# Minibinder variants against a 2'-5' RNA ligase family protein

The target was a 2'-5' RNA ligase family protein from Nocardioidaceae.

Target sequence: MSGSHAPRIVTGSTTVPQVDSAPVPAAASNLPMTGIIVPVREAETLVRARMLQVTPELLPQDRSLVAHITLLAPFHPESDVDDAIVEHLAGFFAEVTPFGFELTELCEFPRGITYLAPEPASTFRRLTAELHRQFPEFPPYGGEFDDIVPHLTVPLTPGETTDDLRTALGSMLPIHAFAREALLVHAEEGATHVIATFPFGTTAA

Starting binder sequence: SKPMELFVKVLKQSYQALVNDESDEKIRALLDELFYIMEDNLDEAFIYLAQHPEEQALFFEVNAIAFERFKDQ

Folding the sequences together gives this model.
């Protein structure tokens, strides 16, 4: 439950990292890949506004939302995703009751990626753990870490420090949100597209 | 623009329905429409909200009030 990594101060870089939906140490060299994410529409305009200032060429060409929390990545390459995998995920998420959460605090990963932490984190951790149990060949983060750290990446704008962003977010936090669906997405450098959508089910209500 | 005029109208209606304690069914329908308009017009919506801080603040306040109302449902 407790992590082996703690957030720390960013060492400062004006180079904009690839907007990375993957957990902690994902790099652009891990693309292309697929992943299972929860879109967070309540934070979408914040994240898009910041991406527009930083790397507008990375915004999706379609209606794909960029504000998200990753449940499991990497997952099956898109060419391997068949009807059985889609039906399995649909059945899994049909049993998930939609739930509320808050984005409470701006944090940093060791490589300077800034993110909002969801509360309670435990619901997201449980979903990731259960997905991994059902798809054991796809460990979270490729098996690199003991800890699952649910997060929503919020990029720094040019010249902005983490403290500047924390101050700018101050009156917006906590951001109140609901998790209502999961998406299977294909991510490649500078682009993401949705393979399938999985509404959380009403059968658990 | 017409989509942002509609977005702001539905945003204000959502706020009023929440603070007036109207029915859950009506409030959910307004919130669904609010997010549908935003998501159907993503490029314009984030530019609009960045340029209109009072509407941006209202958007997050609506989300906060809705969260408190529905978090146990």
């Amino acid at each position: 439950m407790s992590g082996s990594h703690a957030p720390r101060i960013v060492t400062g870089s004006t180079t904009v990292p690839q907007v990375d939906s993957a957990p902690v140490p994902a790099a652009a060299s891990n693309l292309p890949m697929t992943g299972i994410i929860v879109p967070v529409r309540e934070a979408e305009t914040l994240v898009r506004a910041r991406m527009l200032q930083v790397t507008p060429e990375l915004l999706p060409q379609d209606r794909s939302l960029v504000a998200h929390i990753t449940l499991l990545a990497p997952f099956h390459p898109e060419s391997d995703v068949d009807d059985a995998i889609v039906e399995h995920l649909a059945g899994f998420f049909a049993e998930v009751t939609p739930f509320g959460f808050e984005l409470t605090e701006l944090c940093e990963f060791p490589r300077g990626i800034t993110y909002l932490a969801p509360e309670p984190a435990s619901t997201f951790r449980r979903l990731t753990a259960e997905l991994h149990r059902q798809f054991p060949e796809f460990p979270p983060y490729g098996g690199e870490f003991d800890d699952i750290v649910p997060h929503l990446t919020v990029p720094l704008t040019p010249g902005e420090t983490t403290d500047d962003l924390r101050t700018a977010l101050g009156s917006m936090l906590p951001i109140h949100a609901f998790a209502r669906e999961a998406l299977l997405v294909h991510a490649e450098e500078g682009a993401t597209h949705v393979i399938a959508t999985f509404p959380f089910g009403t059968t658990a209500a | 623009s017409k989509p942002m005029e509609l977005f702001v109208k539905v945003l204000k209606q959502s706020y009023q329905a929440l603070v007036n304690d109207e029915s859950d069914e009506k409030i959910r329908a307004l919130l669904d429409e609010l997010f549908y308009i935003m998501e159907d017009n993503l490029d314009e919506a984030f530019i609009y909200l960045a340029q209109h801080p009072e509407e941006q603040a209202l958007f997050f306040e609506v989300n906060a009030i809705a969260f408190e109302r529905f978090k146990d449902q």

All structures and binding effects were computed, not measured.

1. The complex with the binder bearing L42F was predicted to be looser than with the starting design, which remained the running best. L42, in binder helix 3, had rested against target R48, R63 and L65. The phenylalanine variant could not be placed reliably, so its contacts were unknown; a rigid ring may have fitted this site less well than leucine.

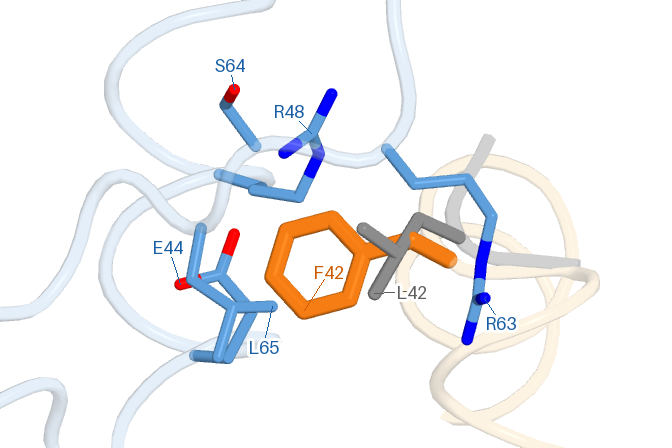
L42F laid onto the earlier design's pose near target R48, R63 and L65, with the old side chain gray, the new one orange and target residues blue. Each close-up shows one of several predicted models, with close polar atoms joined by dashes; the text follows the consensus of the predictions, so the two can differ.

2. F60W was predicted to be a neutral change. In binder helix 4, both phenylalanine and tryptophan lay against target M172 and I175. This hydrophobic patch apparently accepted the larger ring without rewarding it, and F60 was retained.

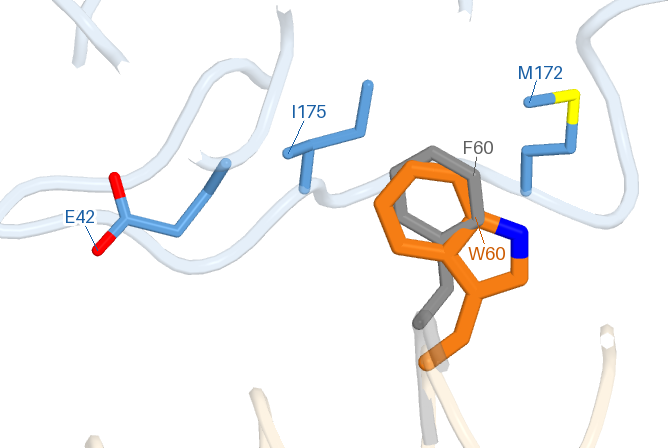
F60W beside target M172 and I175.

3. A64K, in binder helix 4, strongly favored predicted binding and gave the new running best. Alanine and lysine both touched target H176, so the contacts did not explain the size of the gain. The longer side chain may have covered more of the histidine, or its positive charge may have suited a region that included target E102.

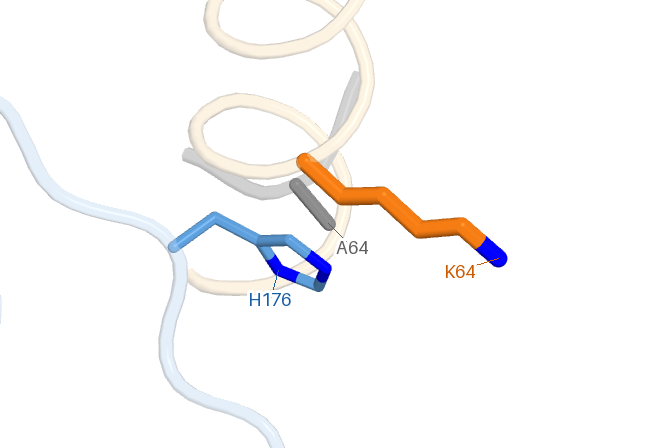
A64K beside target H176.

4. Against the target, the L42H variant was predicted to perform worse than the running best. Histidine kept the leucine's contacts with target E44 and R48 and added a hydrogen bond to R48, while binder D32 gained a salt bridge to target R41. These polar additions apparently did not make up for losing leucine's nonpolar surface, which can pack along the carbon stems of charged side chains. L42 stayed.

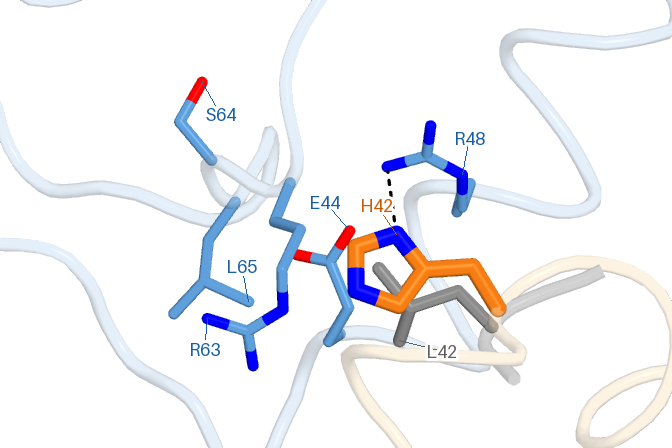
L42H among target E44, R48, R63 and L65.

5. For F46Y, the predicted binding outlook was positive, and it joined A64K in the running best. In binder helix 3, either ring sat against T45, A49 and L52 on a target helix. The added hydroxyl made no identified hydrogen bond, and the unchanged contacts left the gain unexplained.

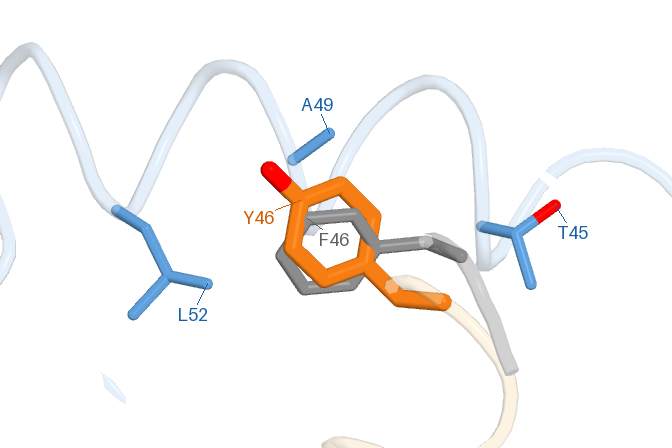
F46Y beside target T45, A49 and L52.

6. With E39D, the modelled complex was far looser than with the running best. In binder helix 2, glutamate had leaned on target L65, whereas the shorter aspartate formed a salt bridge with target R41. Binder Y46 and I47 picked up target E44 and L52 respectively, but binder F35 lost target E42, and binder M38 and L42 lost target E44. The new ion pair seemingly came at the cost of more useful packing, and E39 was kept.

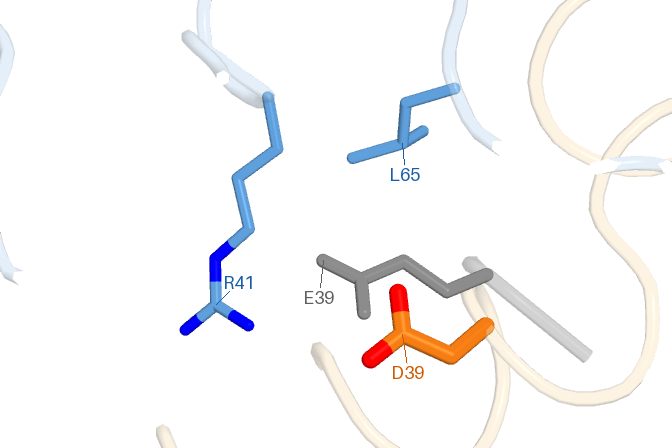
E39D with target R41 and L65.

7. D40Y/F60W was predicted to make a far worse binder and was not carried forward. Binder D40, in helix 2, had formed a salt bridge with target R63, and binder F60 had touched target M172 and I175; the variant had no dependable bound arrangement. Since F60W alone had been neutral in an earlier background, removal of the aspartate was the likelier cause, although D40Y was not tested alone.

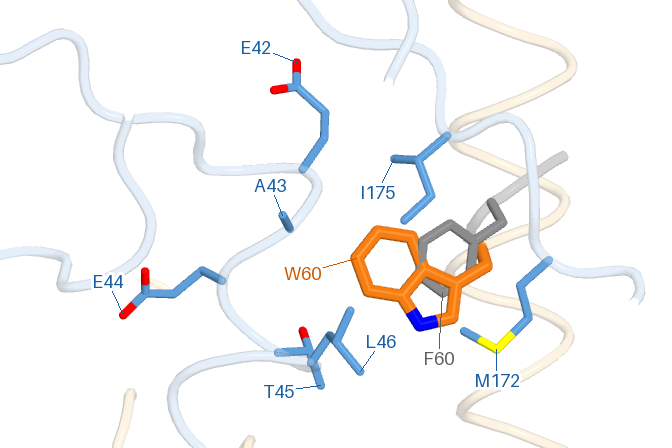
The F60W replacement with target E42, M172 and I175 among the residues drawn.

8. E39D/D40N, in binder helix 2, strongly disfavored predicted binding, leaving the running best unchanged. Binder position 39 again traded target L65 for a salt bridge to target R41. The uncharged N40 lost the bridge to target R63 and found no lasting partner. Binder F35 also lost target E42, and binder M38 and L42 lost target E44. E39D alone had already caused a large drop, so the share due to D40N was unclear.

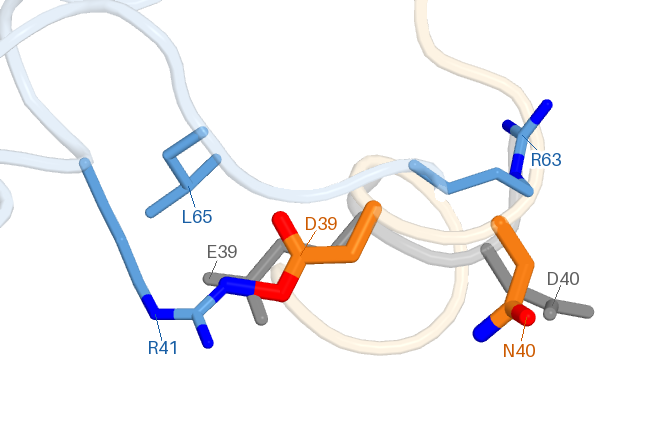
E39D/D40N with target R41, R63 and L65.

9. The F67W variant was expected to perform worse against the target than the running best. F67, in binder helix 4, had lain across target strand residues G100, F101, E102, H176 and F178. Tryptophan hydrogen-bonded to the backbone of target F101 and reached A177, but left G100. The smaller ring probably seated better by the glycine, where the absence of a side chain allows a close approach, and F67 was retained.

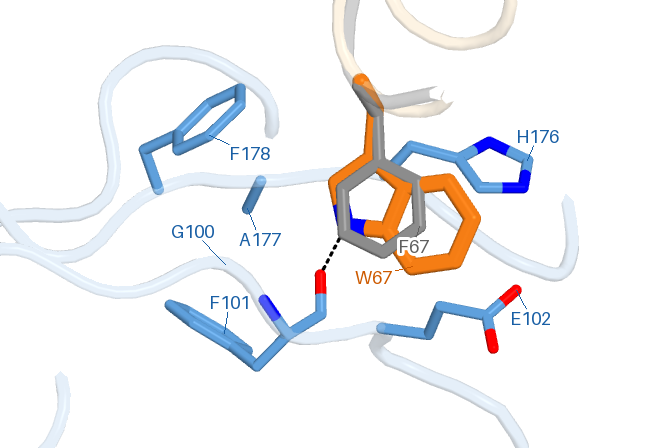
F67W over target G100, F101, E102, H176, A177 and F178.

10. For M38N, the computed binding outlook was strongly negative. M38, in binder helix 2, had packed against target E44 and T45, and no trustworthy placement emerged with asparagine. A short polar amide probably could not supply the reach and nonpolar surface of methionine, which stayed in the running best.

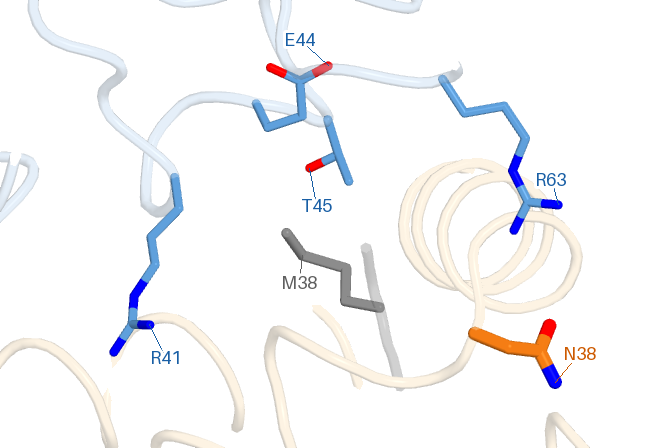
M38N laid onto the earlier design's pose near target R41, E44, T45 and R63.

11. The complex with the binder bearing F35W/E39T was predicted to be much looser than with the running best. In binder helix 2, W35 kept the phenylalanine's contacts with target R41 and E42, but T39 only grazed target L65. Binder M38 lost target E44, and binder D40 lost its salt bridge to target R63. Shortening position 39 was a plausible cause, as with E39D, but the replacements were not separated. Neither was kept.

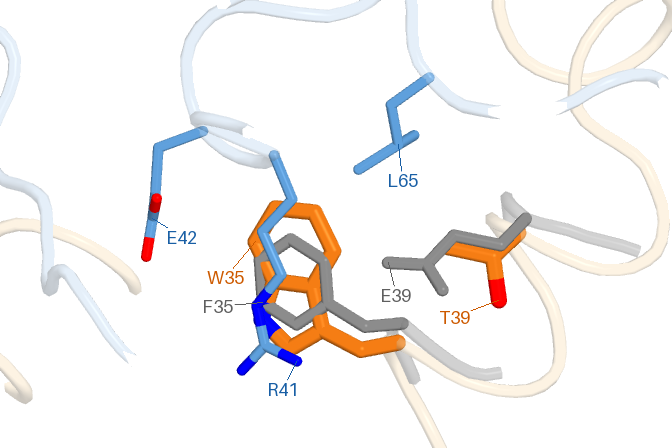
F35W/E39T with target R41, E42 and L65.

12. E39W was predicted to give a much poorer binder and was dropped. Glutamate had contacted target L65, while the tryptophan variant could not be positioned with confidence. Hydrophobic bulk might seem to suit a neighboring leucine, but both shorter and bulkier residues had now fared badly here, suggesting that glutamate's length and flexibility mattered.

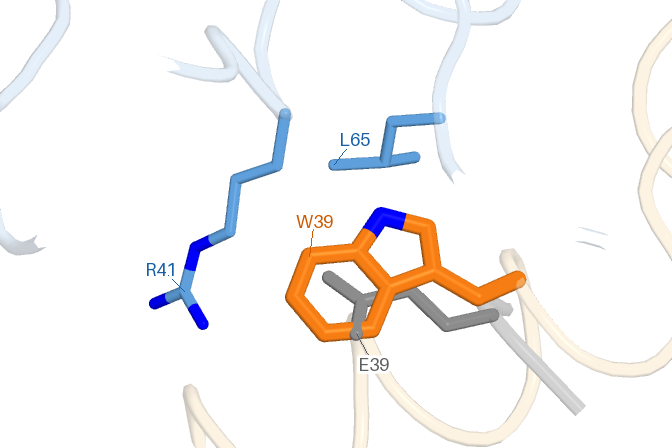
E39W with target R41 and L65.

13. F67L, in binder helix 4, weighed heavily against predicted binding, and F67 again stayed. The phenylalanine had spanned target G100, F101, E102, H176 and F178; with leucine, the bound arrangement was uncertain. Together with F67W, this suggested that the strand surface called for a flat ring of the appropriate size, and that hydrophobicity alone was insufficient.

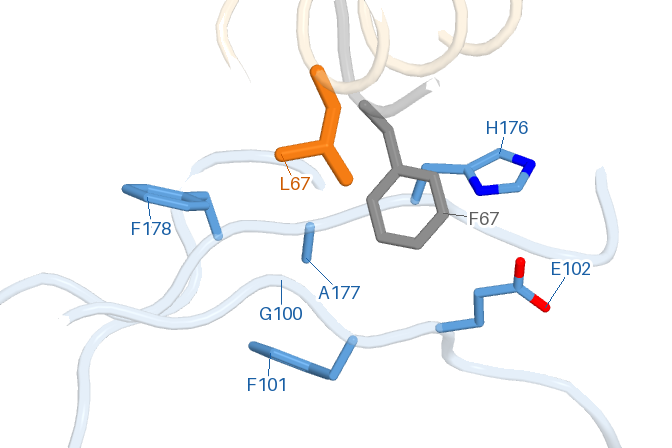
F67L over target G100, F101, E102, H176 and F178.

14. Against the target, the L31V/Y46A variant was predicted to perform far better and became the running best. Position 31, in binder helix 2, only brushed target R41 before and after. Binder A46 kept target T45 and A49 and exchanged L52 for R48. Binder D43 and I47 now reached target L52 and binder L42 reached target R63, while binder F70 lost target F178. Removing the ring may have let helix 3 settle differently, with neighbors taking over L52. However, neither replacement was tested alone, and the earlier gain from F46Y argued against a simple rule that smaller was better.

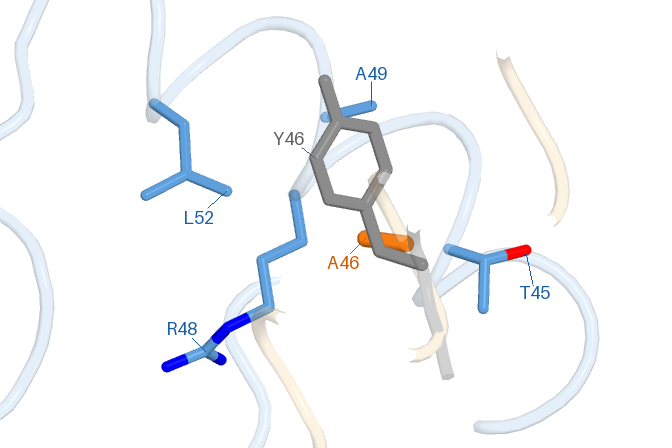
The Y46A replacement beside target T45, R48, A49 and L52.

15. For F67Y, the predicted binding outlook was neutral, and the running best kept F67. Tyrosine preserved the contacts with target G100, F101, E102, H176 and F178, though not the one phenylalanine made with target A177 in this background. The shared six-membered ring apparently did the work, with no evident benefit from the hydroxyl.

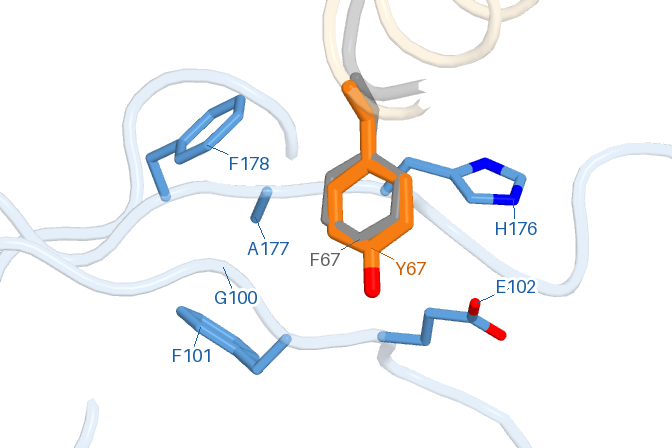
F67Y over target G100, F101, E102, H176, A177 and F178.

Design 14 was the best overall, differing from the start by L31V/F46A/A64K. It ranked far above the start in predicted binding, and its interface was modelled with confidence.

Final binder sequence: SKPMELFVKVLKQSYQALVNDESDEKIRALVDELFYIMEDNLDEAAIYLAQHPEEQALFFEVNKIAFERFKDQ

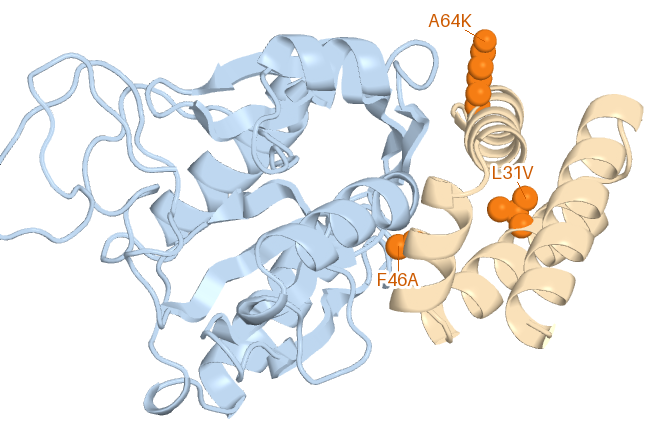
The whole final complex, with the target pale blue, the binder pale orange and side chains that differ from the start as orange spheres.

Along the target helix and the loop bearing R63 and L65, the predictions favored flexible nonpolar side chains at binder M38 and L42, and glutamate at binder position 39 against target L65. Binder F35 packed against target R41 and E42, and binder D32, D40 and D43 paired with target R41, R63 and R48 respectively. At binder position 46, tyrosine was preferred to phenylalanine, and alanine together with V31 ranked highest.

On the target strands, the predictions favored lysine over alanine at binder position 64, against target H176, and phenylalanine or tyrosine at binder position 67. Either phenylalanine or tryptophan at binder position 60 suited target M172 and I175.

The predictions disfavored binders with shorter or bulkier residues at 39, asparagine at 38, phenylalanine or histidine at 42, and leucine or tryptophan at 67. Designs lacking D40 also fared badly, though each carried a second replacement. A new hydrogen bond or salt bridge did not improve predicted binding where it came with the loss of a side chain that already packed well.